Substitutions in an antibody Fv modelled against ApaG

The target was protein ApaG from Vibrio atlanticus: MDISTPCIKCQVHSKYIEEQSEPSKNRYVFAYIITIKNLSKTTVQLMSRSWLITDSNGKQLTIEGDGVVGQQPVIEANDEYTYTSGTVIETPVGVMQGHYVMTDHKGIDFITEVDPFRLAIPNILN

Starting Fv, numbered sequentially along each chain: VH: QVQLVQSGAEVKKPGASVKVSCKAFGYTFTDHEMHWVRQAPGQGLEWVGWISPYSGGTNYAQKFQGRVTMTRDTSISTAYMELSRLRSDDTAVYYCARLKLFDHDEDIWGQGTMVTVSS VL: DIQMTQSPSSVSASVGDRVTIACRASESIGNNLNWYQQRPGKAPQLLIYAASNLESGVPSRFSGSGSGTDFTLTINSLQPEDFATYYCQQNSGGTATFGGGTKLEIK

Folding the sequences together gives this model.
């Protein structure tokens, strides 16, 4: 009897927030908009997240905690959940990566990886 | 337990300087901006500026340009705010704080340091 | 620096009332606005971040709204512990300036 992990797909869009940033003071603010798609036949619940953010100077920031935006959303089969959060880095470019800990309908934990994605100001060439 | 612990109360004469310290506990000091906010007796909150403990970079409110200097010592997880050429209207409680921007940030305030400037 | 204007400067209200406090920014700050409560002799306590998000442990009778330049804090069904001073605070342009405050007093 095969046991399969729920199929979850994450789509990420990052956005530079100019009005919160101060480049002359090395303050670069980014939003990330994440859509978590439950492609499985059963309900899942997001329990926690873990992020690693690395700027162009090699500084690393770790973000860990329960839920996202104060929520541990239950995502029904073939449904999705979208949320927005953000971070401040001291360089115009950085990389973010990590994972969610989720539970299936039976309460069994599993990991959903999020592919590394770029945090960058518009029109960065260098 | 995340907390910010400030130095004790100060009494100063006009024209002197004061240096207030803020020691961070329970988190990685270099990961978060440190803000300074003051409140004169019976008055509102007034932002003084911030420092990046990682880079040492600062941003000061216009009113304090030229009189305030923010520094830090990363080896002891301590931020400092020095205010020079004190005058009686600098009498206030001075707070250090981490201020919340996103859901994963924590809003944390020191206990405040009373600075009294009297002739 | 971005200027924050609060109104009214004080309000007198009774337990059970609904109170609305306004905050206006001198330029657009998106949703980058926090609301604080301060009781006499205490450090400020965060109520609302990012204009409308309730901080953990804050009662649901508090709510925030607005974006751009105009923001509102609403307190539904005032309780005795809500009589305090309230401040808005912007997080835009690399600064963190506060409004002048609104003192909420018991009628």
């Amino acid at each position: 009897m095969d046991i399969s992990t729920p199929c979850i797909k994450c789509q990420v869009h990052s956005k530079y927030i100019e009005e919160q940033s101060e480049p002359s003071k090395n303050r670069y603010v980014f939003a990330y908009i994440i859509t978590i798609k439950n492609l499985s036949k059963t309900t899942v619940q997001l329990m926690s997240r873990s992020w690693l953010i690395t700027d162009s100077n090699g500084k690393q920031l770790t973000i860990e905690g329960d839920g996202v935006v104060g929520q541990q959303p239950v995502i029904e089969a073939n449904d999705e959940y979208t949320y927005t959060s953000g971070t401040v880095i001291e360089t115009p470019v950085g990389v973010m990566q990590g994972h969610y800990v989720m539970t299936d309908h039976k309460g069994i934990d599993f990991i959903t990886e999020v592919d590394p994605f770029r945090l960058a100001i518009p029109n960065i060439l260098n | 337990q995340v907390q910010l612990v400030q130095s004790g109360a100060e009494v100063k004469k006009p024209g002197a300087s004061v240096k207030v310290s803020c020691k961070a506990f329970g988190y990685t000091f270099t990961d978060h901006e440190m803000h300074w906010v003051r409140q004169a007796p019976g008055q509102g909150l007034e932002w003084v500026g911030w420092i990046s403990p990682y880079s040492g970079g600062t941003n000061y409110a216009q009113k304090f340009q030229g009189r305030v200097t923010m520094t830090r010592d990363t080896s002891i997880s301590t931020a400092y705010m020095e205010l020079s050429r004190l005058r009686s209207d600098d009498t206030a409680v001075y707070y250090c704080a981490r201020l919340k921007l996103f859901d994963h940030d924590e809003d944390i305030w020191g206990q405040g340091t009373m600075v009294t400037v009297s002739s | 620096d971005i200027q924050m204007t609060q109104s009214p400067s004080s309000v007198s209200a009774s337990v059970g009332d609904r109170v609305t406090i306004a905050c206006r920014a001198s330029e657009s700050i998106g949703n980058n606005l926090n609301w604080y409560q301060q009781r006499p002799g205490k450090a400020p306590q965060l109520l609302i971040y990012a204009a409308s998000n309730l901080e953990s442990g804050v009662p649901s009778r508090f709510s925030g709204s607005g974006s751009g330049t105009d923001f509102t804090l609403t307190i539904n069904s005032l309780q005795p512990e809500d009589f305090a001073t309230y401040y808005c605070q912007q997080n835009s342009g690399g600064t963190a300036t506060f409004g002048g405050g609104t003192k909420l007093e018991i009628k």

All structures and substitution effects were computed predictions, not measurements.

Design 1. Heavy leucine 101 to tyrosine was combined with light asparagine 32 to histidine. The leucine had grazed target Gln20, Arg27, Val29 and Val88, and the asparagine had hydrogen-bonded to Gln20. The pair seemed highly unfavorable to predicted binding, and the starting Fv remained the current lead. No reliable pose emerged to explain the loss.

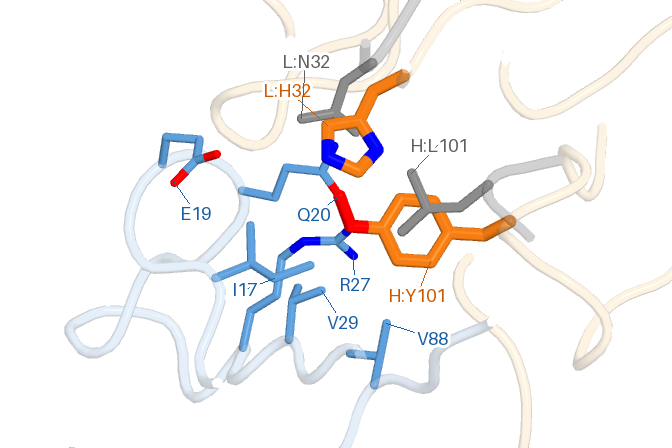
Heavy leucine 101 to tyrosine and light asparagine 32 to histidine near target Gln20 and Arg27, with old side chains gray, new ones orange and target residues blue. Only one of the repeated predictions is pictured each time, with dashes for its possible hydrogen bonds; the text goes by what most predictions agree on, which may be fewer bonds.

Design 2. Heavy phenylalanine 102 to threonine accompanied heavy histidine 104 to leucine in CDR-H3. The phenylalanine had rested on target strand residues Val29, Ser85, Gly86 and Thr87, while the histidine had touched Ile63 and hydrogen-bonded to the Gly86 backbone. The substitutions rendered predicted binding far weaker. The Fv could not be placed with confidence, and their separate effects were unresolved.

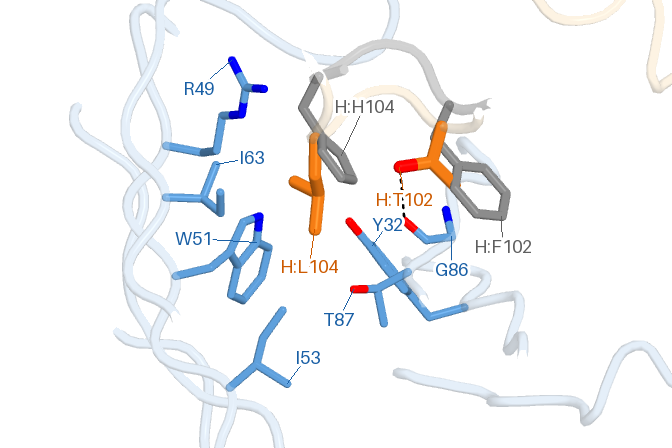
Heavy phenylalanine 102 to threonine and histidine 104 to leucine, with target Ile63 and Gly86.

Design 3. Heavy tyrosine 54 to asparagine replaced a CDR-H2 ring lying against target Lys59 and Glu90. Introducing it raised predicted binding, and this design became the current lead. Heavy Asn54 still touched Lys59 and hydrogen-bonded to Glu90, while heavy Asp31 gained a salt bridge to Lys59. These gains may have outweighed the hydrogen bonds lost from heavy Thr30 and Ser55.

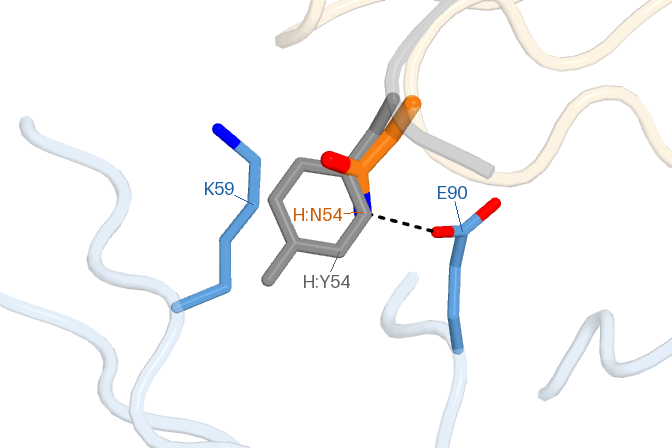
Heavy tyrosine 54 to asparagine, with target Lys59 and Glu90.

Design 4. Heavy aspartate 31 to asparagine neutralized the CDR-H1 residue that paired with target Lys59 and touched Leu61. The variant was predicted to bind about as well and was not retained. A hydrogen bond replaced the salt bridge, and heavy Thr30 regained its backbone bond to Lys59, perhaps compensating for the missing charge.

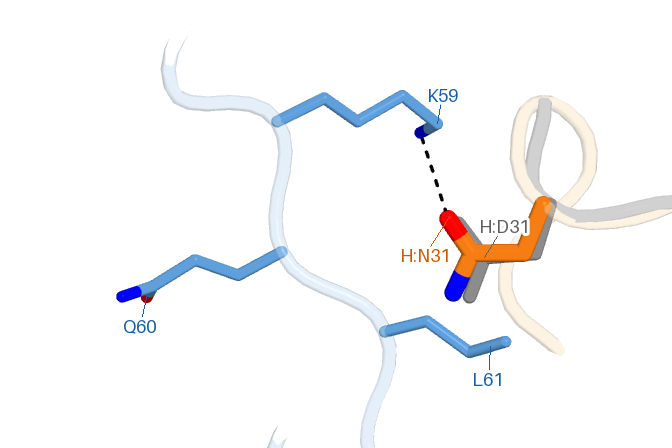
Heavy aspartate 31 to asparagine, with target Lys59 and Leu61.

Design 5. Heavy phenylalanine 102 to methionine removed the ring covering target Val29 and Ser85 through Thr87. Its computed effect on binding was strongly unfavorable. Methionine kept those contacts except Ser85, and heavy Asp103 lost its salt bridge to target Arg49. A flexible chain probably seated the loop less well than a flat ring.

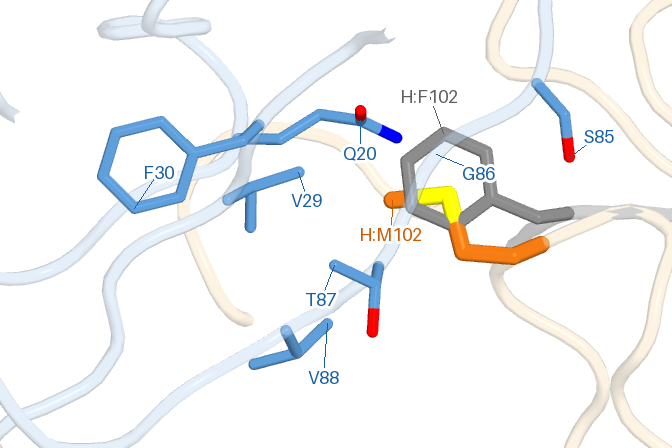
Heavy phenylalanine 102 to methionine, with target Val29, Ser85 and Gly86.

Design 6. Heavy asparagine 54 to tyrosine was paired with heavy histidine 104 to asparagine. The old residues had hydrogen-bonded to target Glu90 and Gly86, respectively. In the current lead, the pair appeared unfavorable to modelled binding. Heavy Asn104 added hydrogen bonds to target Tyr32 and Arg49, but the bond from heavy 54 to Glu90 and the heavy Asp31 salt bridge disappeared. Design 3 pointed to tyrosine as the likelier cost.

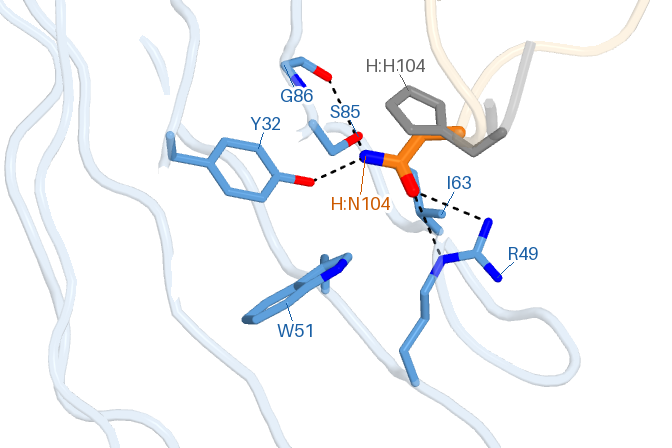
Heavy histidine 104 to asparagine, with target Tyr32 and Arg49.

Design 7. Heavy serine 52 to asparagine came with light serine 92 to aspartate. The serines had hydrogen-bonded to target Glu90 and the Glu19 backbone, respectively. The substitutions made predicted binding neither stronger nor weaker and were not kept. Heavy Asn52 preserved its bond, while light Asp92 lay against Glu19, bringing like charges together without an evident net penalty.

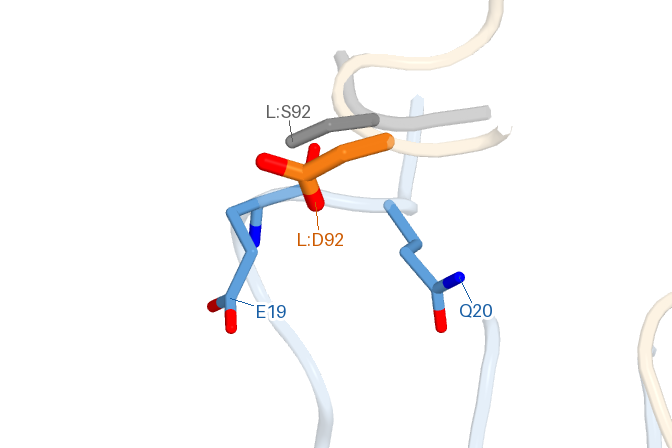
Light serine 92 to aspartate, with target Glu19 and Gln20.

Design 8. Heavy histidine 104 to asparagine was joined by light serine 92 to arginine. The histidine had contacted target Ile63 and Gly86, and the serine Glu19. Introducing both raised predicted binding slightly, giving a new current lead. Heavy Asn104 kept those contacts and hydrogen-bonded to target Tyr32 and Arg49, and the heavy Asp103 backbone also bonded to Arg49. Light Arg92 rested against acidic Glu19. Either the added bonds or the complementary charge could have helped.

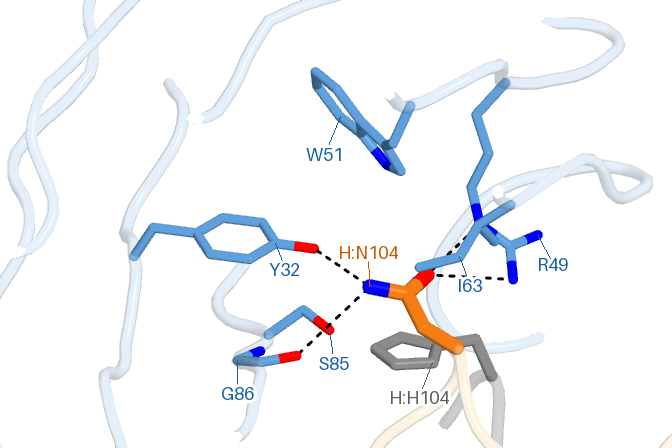
Heavy histidine 104 to asparagine, with target Tyr32, Arg49 and Ile63.

Design 9. Heavy methionine 34 to leucine accompanied heavy asparagine 54 to tyrosine. The methionine had no persistent target contact, whereas the asparagine had engaged target Lys59 and Glu90. The variant was predicted to bind worse. Heavy Tyr54 additionally reached target Asn57, but the Glu90 hydrogen bond and heavy Asp31 salt bridge were again lost, a plausible cause.

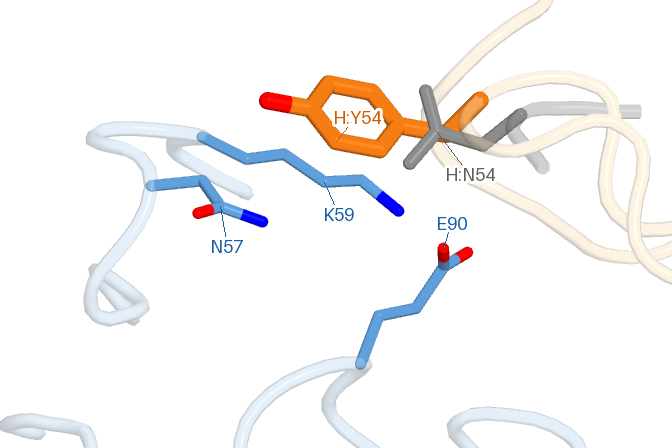
Heavy asparagine 54 to tyrosine, with target Asn57, Lys59 and Glu90.

Design 10. Heavy tryptophan 50 to tyrosine was combined with heavy aspartate 103 to isoleucine. The tryptophan had touched target Lys25, while the aspartate had formed a salt bridge with Arg49 and hydrogen bonds with Ser85 and the Val69 backbone. The computed effect on binding was unfavorable. The pose shifted, leaving the tyrosine in marginal contact and the isoleucine without a steady partner. Losing the aspartate's polar network probably contributed.

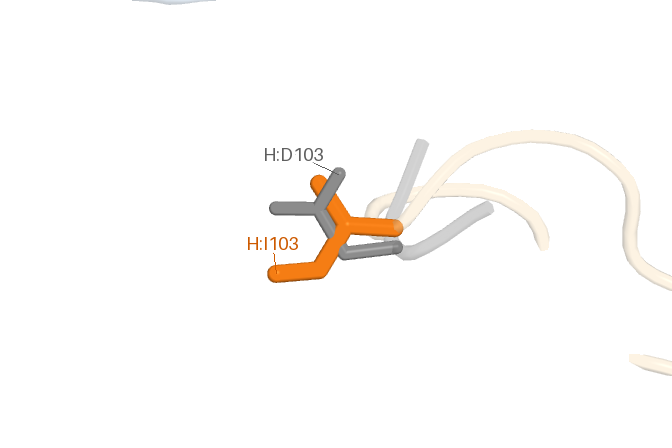
Heavy aspartate 103 to isoleucine, with the earlier Fv overlaid on the new pose.

Design 11. Heavy aspartate 31 to methionine was paired with heavy leucine 101 to tyrosine. The aspartate had contacted target Lys59 and Leu61, and the leucine had skimmed Val29 and nearby residues. Together they seemed very unfavorable to predicted binding. As in design 1, no dependable pose resulted, hinting that tyrosine was too large at heavy 101, although it was never tested alone.

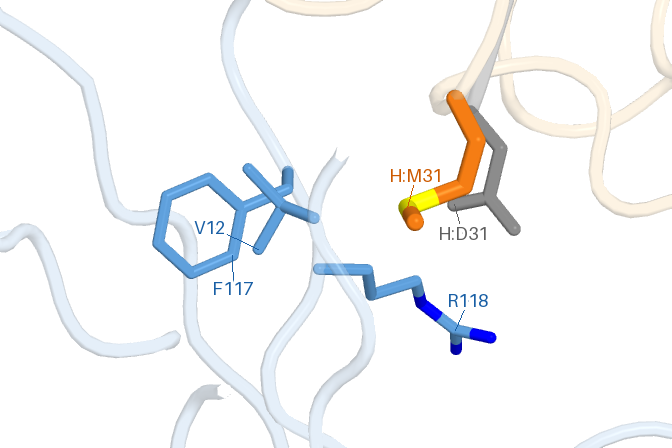
Heavy aspartate 31 to methionine in an overlay, with target Val12, Phe117 and Arg118.

Design 12. Heavy phenylalanine 102 to valine came with light glycine 93 to leucine. The ring had covered the target strand around Gly86, and the glycine had shared a backbone hydrogen bond with target Glu19. The pair rendered the Fv a far weaker predicted binder. The pose was too uncertain for contacts to explain why.

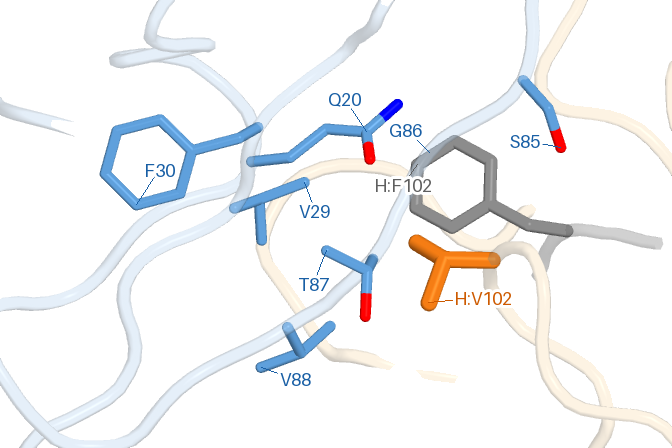
Heavy phenylalanine 102 to valine, with target Val29 and Gly86.

Design 13. Heavy asparagine 54 to tyrosine accompanied light asparagine 32 to leucine in CDR-L1. The asparagines had hydrogen-bonded to target Glu90 and Gln20, respectively. Introducing both raised predicted binding, and this design became the current lead. Light Leu32 packed against Gln20 and heavy Leu101 settled onto target Val29, while heavy Tyr54 lay against Lys59 and Glu90. Because tyrosine had fared worse in earlier comparisons, light Leu32 was the likelier source of the gain.

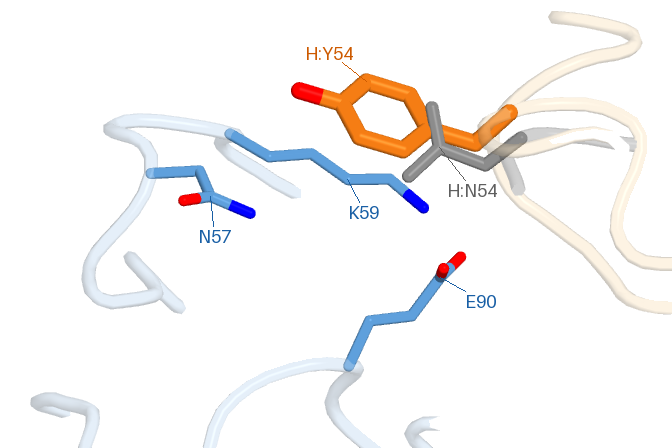
Heavy asparagine 54 to tyrosine, with target Asn57, Lys59 and Glu90.

Design 14. Light leucine 32 to serine shortened the side chain resting on target Gln20. The variant was predicted to bind far worse. Serine hydrogen-bonded to Gln20, but heavy Glu33 and Trp50 no longer packed against target Arg27. Nonpolar bulk apparently mattered more here than a hydrogen bond.

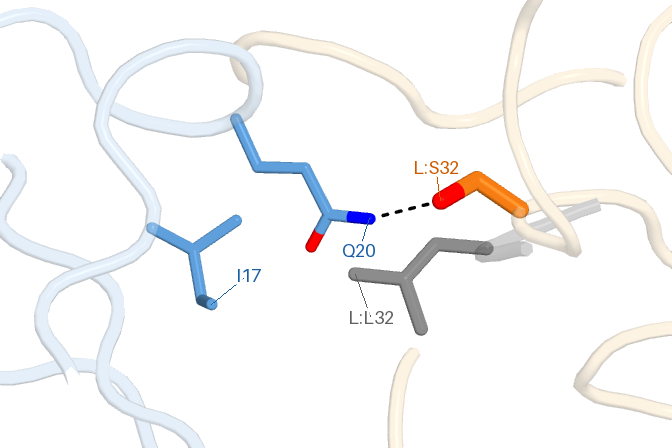
Light leucine 32 to serine, with target Ile17 and Gln20.

Design 15. Heavy tryptophan 50 to arginine was combined with heavy phenylalanine 102 to threonine. The tryptophan had lain against target Lys25 and Arg27, and the phenylalanine against Val29 and Ser85 through Thr87. The modelled effect on binding was strongly unfavorable. Arginine hydrogen-bonded to the Lys25 backbone, and threonine engaged only Gly86. Lost aromatic packing and a positive charge near basic residues were both plausible causes.

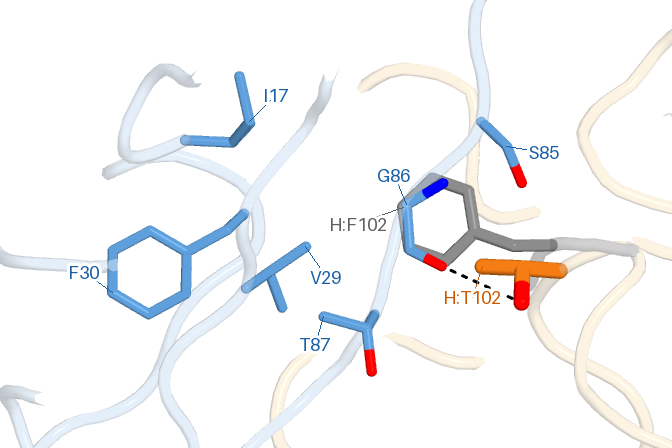
Heavy phenylalanine 102 to threonine, with target Val29 and Gly86.

Design 16. Heavy phenylalanine 102 to tyrosine was paired with light glycine 93 to histidine, at positions contacting the target's Val29 and Gly86 patch and its Glu19 backbone, respectively. The pair appeared highly unfavorable to predicted binding. Tyrosine hydrogen-bonded to target Gln20 but lost Thr87, while histidine still bonded to Glu19. Contacts with target Lys25, Arg27 and Glu90 were lost elsewhere, suggesting that added bulk disturbed the fit.

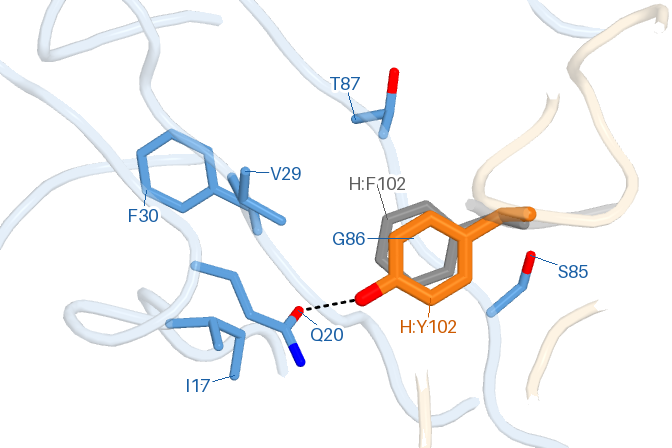
Heavy phenylalanine 102 to tyrosine, with target Gln20, Val29 and Thr87.

Design 17. Light arginine 92 to tyrosine replaced the CDR-L3 residue lying against target Glu19. It made the Fv a weaker predicted binder. Tyrosine touched Glu19 and Gln20 and bonded to the Glu19 backbone, but heavy chain packing against target Arg27 and Glu90 was lost. The local gains may have come at the expense of the wider interface.

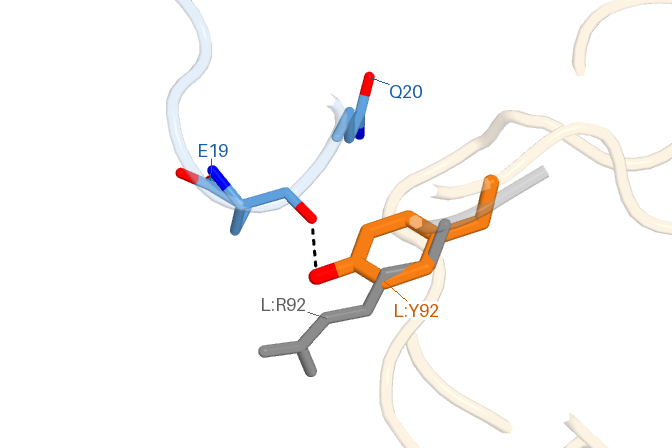
Light arginine 92 to tyrosine, with target Glu19 and Gln20.

Design 18. Light leucine 32 to threonine altered the residue packed against target Gln20. Introducing it lowered predicted binding. Threonine still touched Gln20, but heavy chain packing against target Arg27 and Val29 diminished. Its methyl group may explain why the penalty was smaller than with serine.

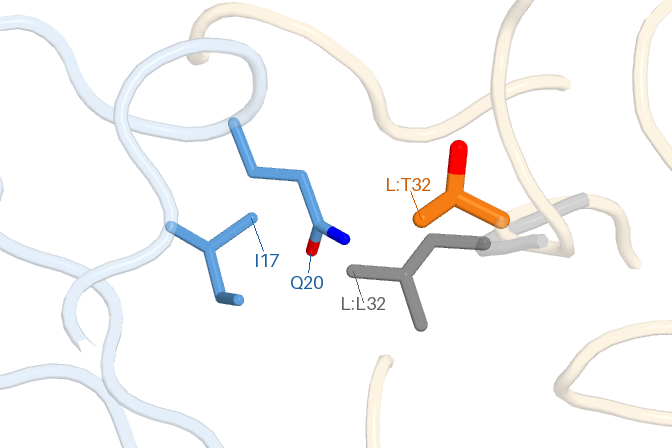
Light leucine 32 to threonine, with target Ile17 and Gln20.

Design 19. Light asparagine 91 to serine changed a residue that only brushed target Gln20 and Arg27. Its computed effect on binding was negligible, and it was not retained. Serine hydrogen-bonded to Gln20 and heavy Phe102 reached target Ile17, without apparent benefit.

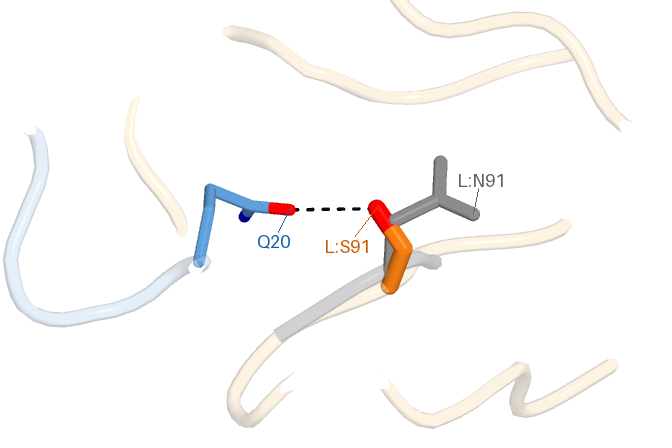
Light asparagine 91 to serine, with target Gln20.

Design 13 was best overall, with a confidently modelled interface and far better predicted binding than the starting Fv. It carried heavy histidine 104 to asparagine, light asparagine 32 to leucine and light serine 92 to arginine, with heavy 54 back at its original tyrosine.

Final Fv: VH: QVQLVQSGAEVKKPGASVKVSCKAFGYTFTDHEMHWVRQAPGQGLEWVGWISPYSGGTNYAQKFQGRVTMTRDTSISTAYMELSRLRSDDTAVYYCARLKLFDNDEDIWGQGTMVTVSS VL: DIQMTQSPSSVSASVGDRVTIACRASESIGNLLNWYQQRPGKAPQLLIYAASNLESGVPSRFSGSGSGTDFTLTINSLQPEDFATYYCQQNRGGTATFGGGTKLEIK

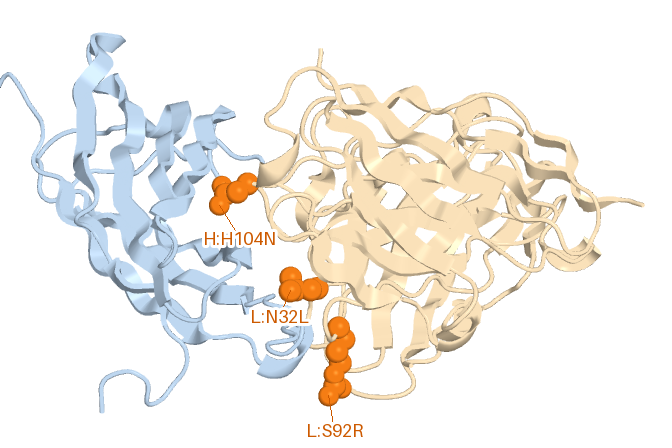
The final complex, with the target pale blue, the Fv pale orange and side chains differing from the start as orange spheres.

The predictions favored a CDR-H3 with heavy Phe102 against the target's strands, followed by polar Asp103 and Asn104 engaging target Arg49. Around these, heavy Glu33 paired with target Arg27, and aromatic heavy Trp50 covered Lys25 and Arg27. Nonpolar leucine was preferred at light 32 against target Gln20, and arginine outperformed tyrosine at light 92 beside Glu19. Asparagine beat tyrosine at heavy 54 when compared alone, but was never combined with light Leu32.

The predictions disfavored small polar residues at light 32 and every design that replaced heavy Phe102. Tyrosine at heavy 101, larger residues at light Gly93 and replacements of heavy Trp50 or Asp103 also fared poorly, although each was tested only alongside another substitution.